# A nanobody against an RNA 2',3'-cyclic phosphodiesterase

A histidine, set in a strand two places from a threonine, was the most distinctive residue of the site. Around it lay phenylalanines, arginines and a highly charged loop. The target was the RNA 2',3'-cyclic phosphodiesterase of an unclassified member of the Micrarchaeota, and the binder was a 112-residue nanobody. All structures and binding outcomes here came from computation, not measurement.

Target sequence: MMLFFAVELPDEVRERIFEAGRELEGKGISLVKKENLHITLKFIGEKSEHDAREIIKKASEISFESFSVRVVGVGAFPNERNARVIWVGAQADGLGELAHKIEEALEMEKEKFVGHITVARVKARVDLSEFFEKNKKAEFGEFLVNAFTLKKSTLSSQGALYENAGEFLREGKGRE

Starting nanobody: EVQLVESGGGLVQAGGSLRLSCVASGIYIGSGPMAWYRQPPGNERDWVATIYYIDTFYADSVKGRFTVSRDNAKNTLYLQMNSLEPEDTATYYCWDGVNNIWGQGTLVTVSS

Computed backbone of the complex, before any changes:
């Protein structure tokens, strides 16, 4: 099963991002479905059902404090001039901190964290300079993070299907 | 130390195949975009292929002939090159898009 850790977005943030991305549709650009918009914390990859259960067990012991995420700006991978992946920025120290806790819990190599939400994939060469300039400082919302999820990705003829394989709440279950 | 090390280049006849490897050390390459670039002799470095999670993207000149893949357990990026043409002759570079790190390159020479 194909696995990744993510932070889910509130519906209002998803709607704002999706609306901003509509102008990109149809010119060798494939939009991410609104329901699939998310912040990736850590991409795991292909795992057996047994390994997935071990991953869930280890992740369930992670504790973290709630934090706010500011969703602002746009960019591209590898860069705006050669865009293949278009993203919206997700700013919070808490996102990187949570990603590093996942790395520690799973004994993975460290990775520089860049908070982002993938909104489109570019299949053809296209000039997007106006889109990037227009949206450079666009605000898409702010929201509180108090949970993260383990997602299972399945490819179909209809595109990616994401299912929840686990949900992990902050330490809000607390000590007495 | 963070490093990307390419291997698998060499001399091959037109129509042949090669598989390039890029082994990462000191950094996980599973969550960010990774790419292959190539620099033909006397020319600028050209983009070849990108992998981002499970998505793959290819330059038009290599579509259908080249396949990029990643083995997260081995922290390794691959480029399978089939139906090679003399125009594919270049030094091939592995690139980590998050950290902007390049490998040293591996030379591929395709003879007619």
């Amino acid at each position: 099963m194909m696995l990744f850790f993510a932070v889910e977005l509130p519906d209002e943030v998803r709607e704002r991002i999706f609306e901003a991305g509509r102008e990109l549709e149809g010119k060798g650009i494939s939009l991410v479905k609104k329901e699939n918009l998310h912040i990736t914390l850590k991409f795991i990859g292909e795992k057996s059902e047994h390994d997935a259960r071990e991953i869930i067990k280890k992740a369930s012991e992670i504790s973290f404090e709630s934090f706010s995420v500011r969703v602002v700006g746009v960019g591209a991978f590898p860069n705006e001039r050669n865009a293949r992946v278009i993203w919206v920025g997700a700013q919070a120290d808490g996102l990187g901190e949570l990603a590093h806790k996942i790395e520690e819990a799973l004994e993975m190599e460290k990775e520089k964290f860049v908070g982002h939400i993938t909104v489109a994939r570019v299949k053809a060469r296209v000039d997007l300079s106006e889109f990037f300039e227009k949206n450079k400082k666009a605000e898409f919302g702010e929201f509180l993070v108090n949970a993260f999820t383990l997602k299972k990705s399945t490819l179909s003829s209809q595109g990616a299907l994401y299912e929840n394989a686990g949900e992990f709440l902050r330490e809000g279950k607390g000590r007495e | 130390e963070v490093q990307l090390v390419e291997s698998g280049g060499g001399l091959v006849q037109a129509g042949g195949s090669l598989r390039l490897s890029c082994v990462a050390s000191g950094i996980y390459i599973g969550s960010g975009p990774m790419a292959w670039y190539r620099q033909p002799p006397g020319n600028e470095r050209d983009w070849v292929a990108t992998i981002y999670y499970i998505d793959t993207f290819y330059a038009d000149s290599v579509k259908g002939r080249f396949t990029v893949s990643r083995d997260n357990a081995k922290n390794t990026l691959y480029l399978q090159m089939n139906s090679l043409e003399p125009e594919d002759t270049a030094t091939y570079y592995c690139w980590d898009g998050v950290n902007n790190i390049w490998g040293q390159g591996t030379l591929v020479t395709v003879s007619s």

Residues were numbered sequentially along each chain, without an antibody scheme. Each candidate was made from, and compared with, the incumbent, the best design so far.

## 1. Y28R and V98G

In CDR1, Y28 lay against target K42, M108, E109 and E111 and hydrogen-bonded to the backbones of F43 and K110. In CDR3, V98 touched target K112. The predicted change in binding was a large decrease, and no reliable pose emerged. Losing either the ring's broad packing or the valine side chain could have been responsible.

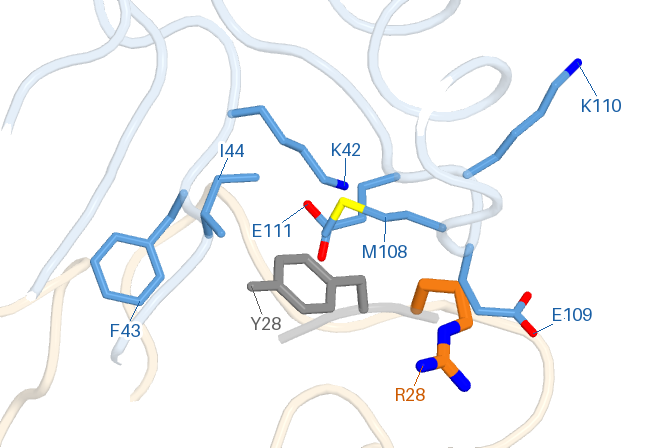
Y28R is shown with target K42, F43 and M108 through E111, the old side chain in gray, the new in orange and the target's residues in blue. Throughout, dashed lines are the polar contacts of just the one model drawn; the discussion ignores those that don't recur across predictions.

## 2. I27L and Y52K

I27 in CDR1 only grazed target E109 and K110. Y52 in CDR2 rested on target F77 and V85 and hydrogen-bonded to the histidine, H116, and to T118. The candidate was marked as probably a far worse binder, and could not be placed with confidence. Lysine lacks tyrosine's ring and hydroxyl, making Y52K the likelier cause, although I27L was not tested alone.

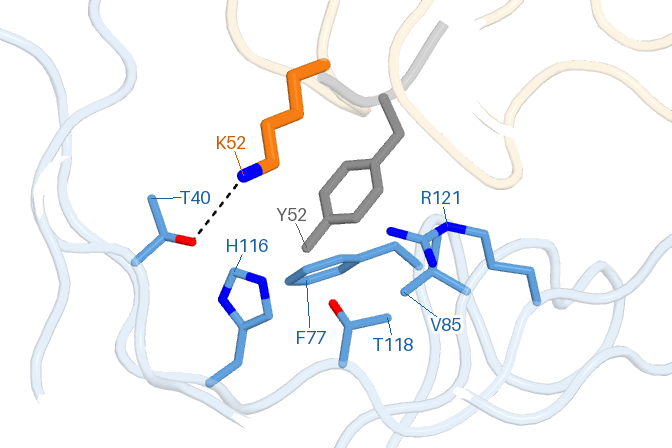
Y52K is shown with target F77, V85, H116 and T118.

## 3. Y52P

This mutation changed only the tyrosine that met target F77, V85, H116 and T118. It merited attention because it greatly impaired predicted binding. No dependable pose remained. Proline presumably forfeited both aromatic packing and hydrogen bonds, and may also have distorted CDR2.

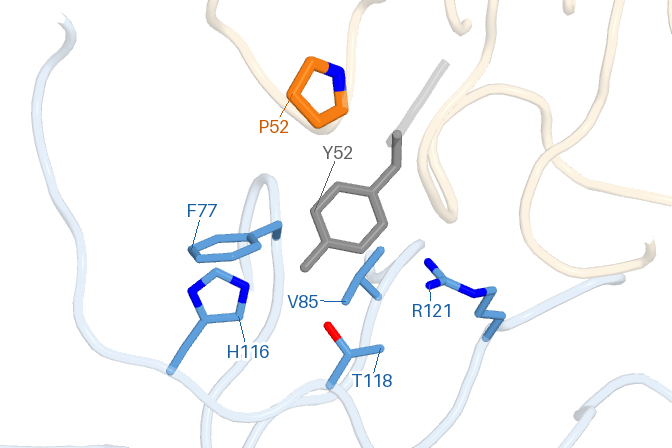
Y52P is shown with target F77, V85, H116, T118 and R121.

## 4. G32S and D55E

The backbone of G32 in CDR1 hydrogen-bonded to target E111, while D55 in CDR2 packed and formed a salt bridge with target R121. Predicted binding went up sharply, and the candidate became the incumbent.

S32 and E55 kept those contacts. Elsewhere, binder Y37 gained a hydrogen bond to target N79, and binder W47 and T50 met target N82 and F77, respectively. Binder Y28 let go of target K42, F43 and M108. Glutamate's longer reach may have let the nanobody resettle with its salt bridge intact, or serine may have stiffened CDR1; neither mutation could be credited alone.

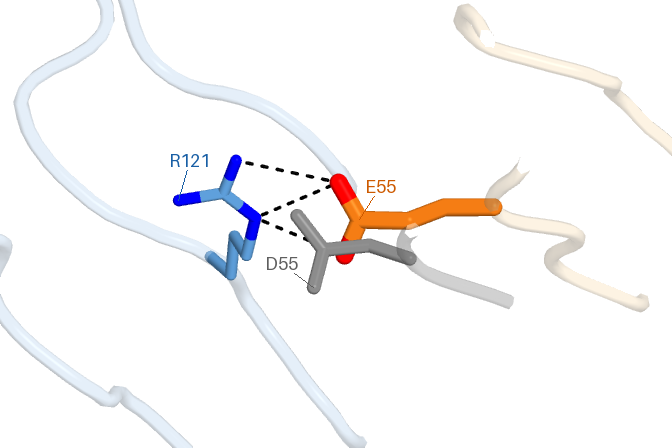
D55E is shown with target R121.

## 5. Y53N

In the incumbent, Y53 of CDR2 leaned on target F43. With asparagine there, the nanobody was expected to bind far worse. The modelling found no convincing pose, suggesting that a short polar amide was a poor substitute for a ring against phenylalanine.

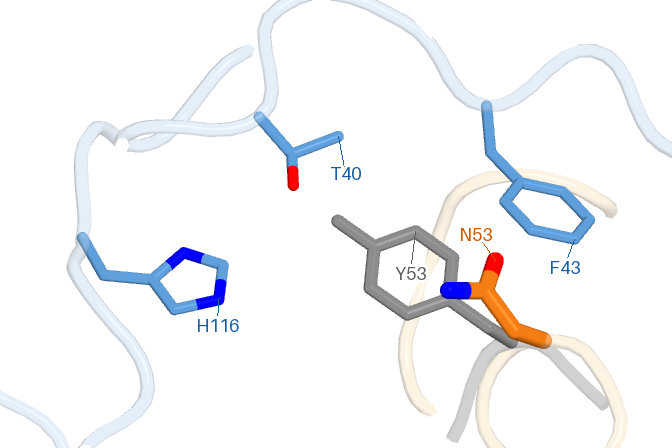
Y53N, laid onto the incumbent's pose, is shown with target T40, F43 and H116.

## 6. N99T

N99 in CDR3 lay against target K112. The computed change in binding was an increase, and N99T joined G32S and D55E in the incumbent.

T99 still touched that lysine. The contacts gained were binder I27 with target K112, binder Y52 with target F77, and a hydrogen bond from the binder's G30 backbone to target E111. Threonine's branched side chain may have suited the lysine's hydrocarbon stem and steadied the neighbouring loops.

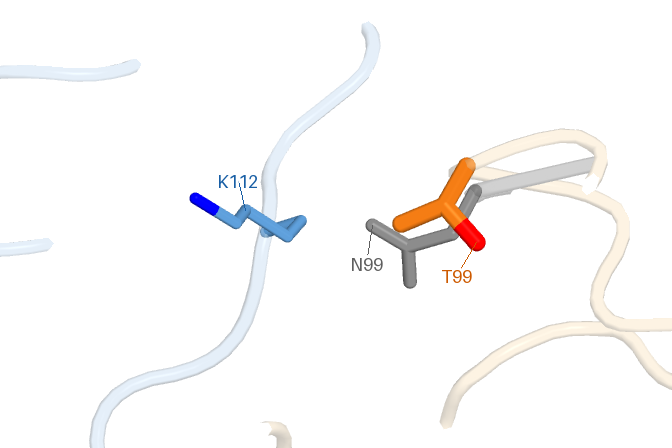
N99T is shown with target K112.

## 7. P33K and Y52R

Binder P33, in CDR1, shared target F77 with binder Y52, which also engaged target V85, H116 and T118. The prediction pointed to a far worse binder, with no trustworthy pose. Two long cations probably suited this largely nonpolar patch poorly, though their effects could not be separated.

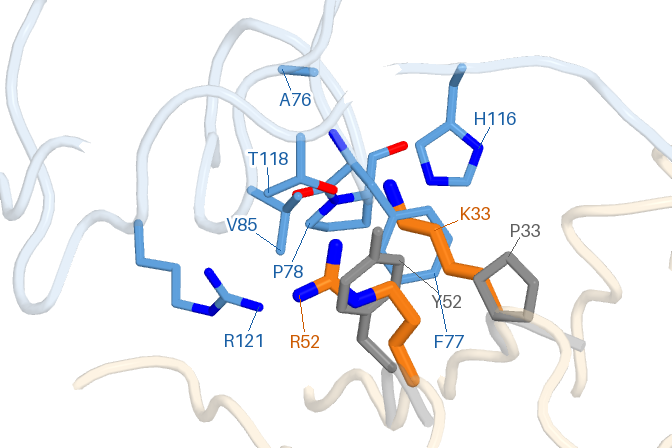
P33K and Y52R, laid onto the incumbent's pose, are shown with target F77, V85, H116 and T118.

## 8. S31G

S31 in CDR1 hydrogen-bonded to target E111 through both backbone and side chain. The mutation was instructive because it impaired modelled binding. G31 kept only the backbone bond, while binder I27 and V98 lost their respective contacts with target K112 and V114. The missing hydroxyl was the likely cause, perhaps compounded by a looser loop.

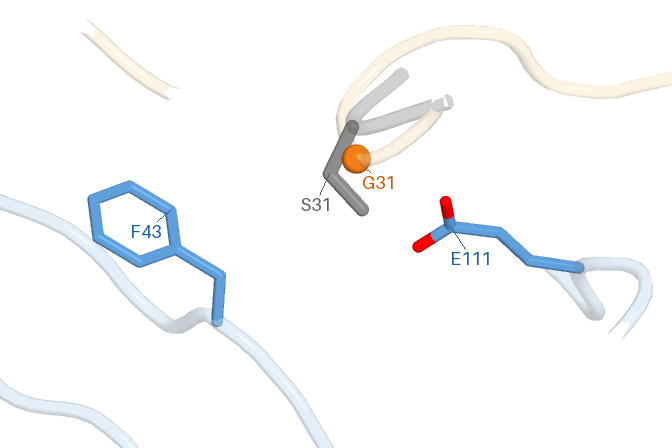
S31G is shown with target F43 and E111.

## 9. Y28F and Y52H

Binder Y28 now rested on target E109 and E111, and binder Y52 still met target F77, V85, H116 and T118. Predicted binding went down steeply, leaving no credible pose. Histidine may have been too short to span the tyrosine's partners, but a cost from Y28F could not be excluded.

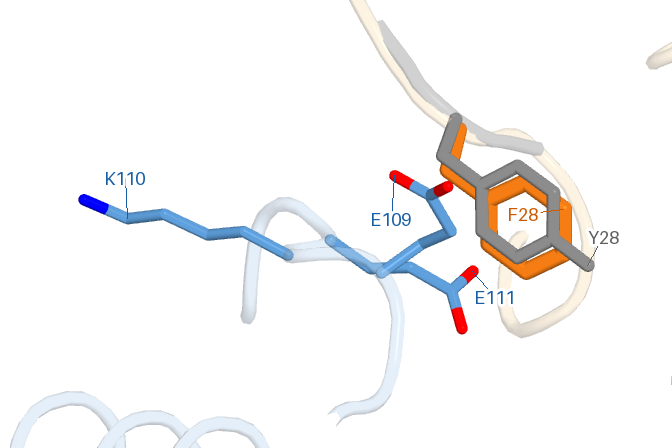
Y28F, laid onto the incumbent's pose, is shown with target E109, K110 and E111.

## 10. W95L

W95 in CDR3 sat against target P78. With leucine in its place, the nanobody was predicted to bind worse. L95 made no lasting target contact, and the three contacts gained with N99T disappeared, although binder S31 and Y37 picked up target F43 and P78, respectively. Aromatic faces pair well with proline rings, and leucine was probably too small to fill the space.

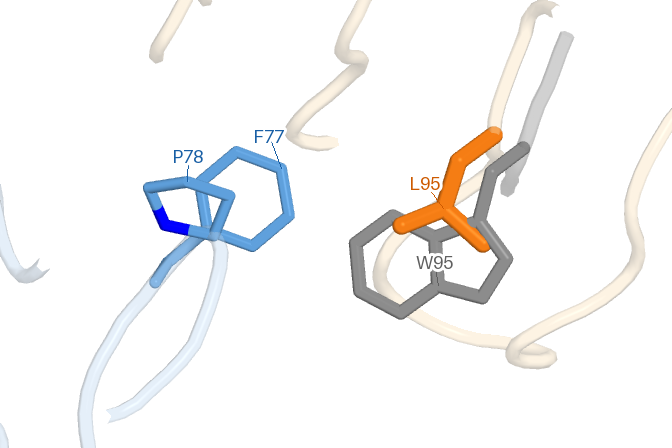
W95L is shown with target F77 and P78.

## 11. I51Y and I54L

In CDR2, I51 had no consistent target contact, whereas I54 touched target F43. The predicted effect was a large decrease in binding, and the pose became uncertain. A bulky tyrosine may have disturbed the loop's support, or leucine's different branching may have spoiled the fit.

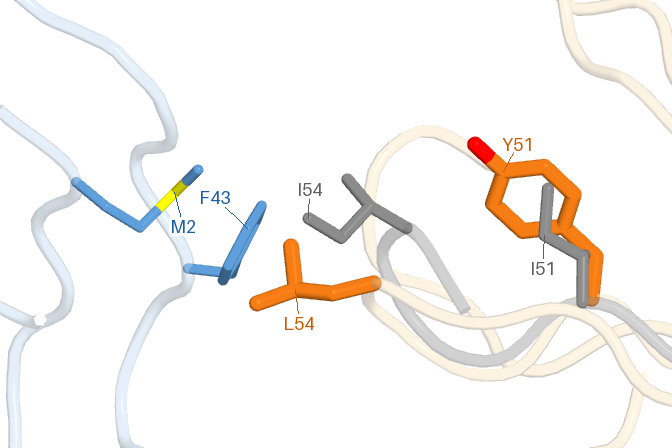
I51Y and I54L, laid onto the incumbent's pose, are shown with target M2 and F43.

## 12. I54V and T99R

Binder I54 contacted target F43, and binder T99 contacted target K112. The calculation marked this as probably a much worse binder and gave no reliable pose. Valine may have trimmed useful packing, while arginine may have been repelled by the lysine.

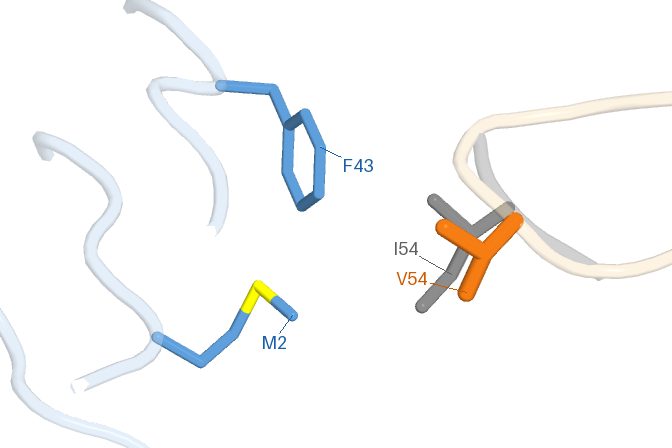
I54V, laid onto the incumbent's pose, is shown with target M2 and F43.

## 13. S31T and F57V

Binder S31 hydrogen-bonded to target E111, and F57 in CDR2 lay across target R84 and V85. The pair was notable for severely impairing predicted binding. No pose could be trusted. Threonine retained a hydroxyl, so the lost ring seemed the likelier cause, although the added methyl could have crowded CDR1.

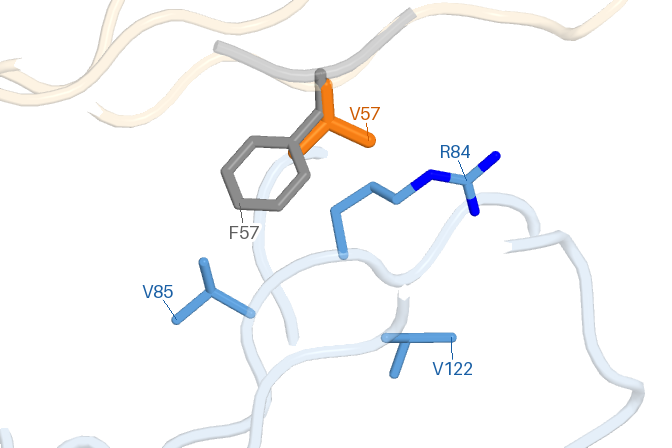
F57V, laid onto the incumbent's pose, is shown with target R84, V85 and V122.

## 14. Y58E

Y58 in CDR2 merely brushed target R84. Predicted binding stayed about where it was, and the incumbent was retained. E58 remained marginal and formed no salt bridge; binder S31 gained contact with target F43, and binder I27 lost target K112. The position was apparently too peripheral for the new charge to matter.

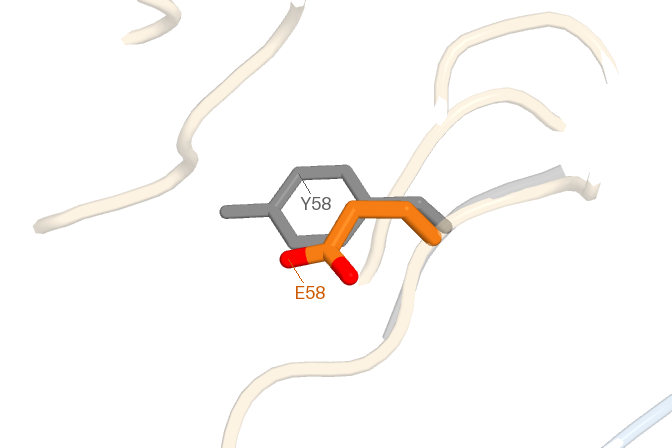
Y58E is shown with no target residue close enough to be drawn.

## 15. Y52W and Y53E

Binder Y52 engaged target F77, V85, H116 and T118, while its neighbour Y53 touched target F43. With both mutations made, the nanobody was expected to bind far worse, and its placement was unresolved. Tryptophan may have been too bulky and lacked the hydroxyl, while glutamate would have put a charge against a nonpolar ring.

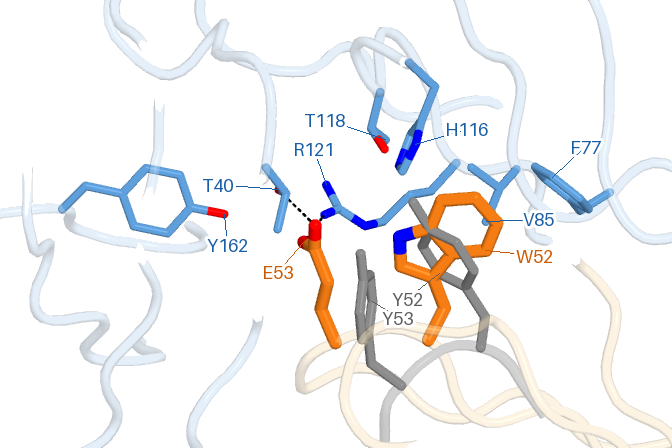
Y52W and Y53E are shown with target T40, F77, V85, H116 and T118.

## The resulting design

The best design carried G32S, D55E and N99T. It was predicted to bind far better than the starting nanobody, through a confidently modelled interface.

Final sequence: EVQLVESGGGLVQAGGSLRLSCVASGIYIGSSPMAWYRQPPGNERDWVATIYYIETFYADSVKGRFTVSRDNAKNTLYLQMNSLEPEDTATYYCWDGVTNIWGQGTLVTVSS

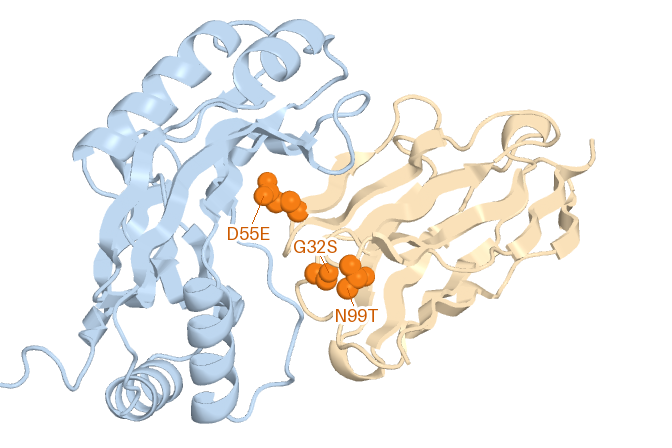
The whole final complex is shown with the target in pale blue, the binder in pale orange and the side chains that differ from the start as orange spheres.

## What the target wanted

The predictions favored tyrosine at binder position 52, with its ring against target F77 and V85 and hydrogen bonds to H116 and T118. Every candidate replacing it fared far worse, though only proline was tried alone. They also favored rings at binder Y53 and W95, facing target F43 and P78. Paired mutations suggested, less firmly, keeping binder Y28, P33, I54 and F57.

At the target's charged residues, the predictions favored binder S31's hydroxyl for target E111, a compact T99 beside target K112, and an acidic E55 at target R121, in combination with binder S32. Framework Y37 and W47 extended the interface but were never varied. The predictions disfavored shrinking the packed aromatic side chains, removing the hydroxyl at position 31, and combinations that introduced charge at packing positions.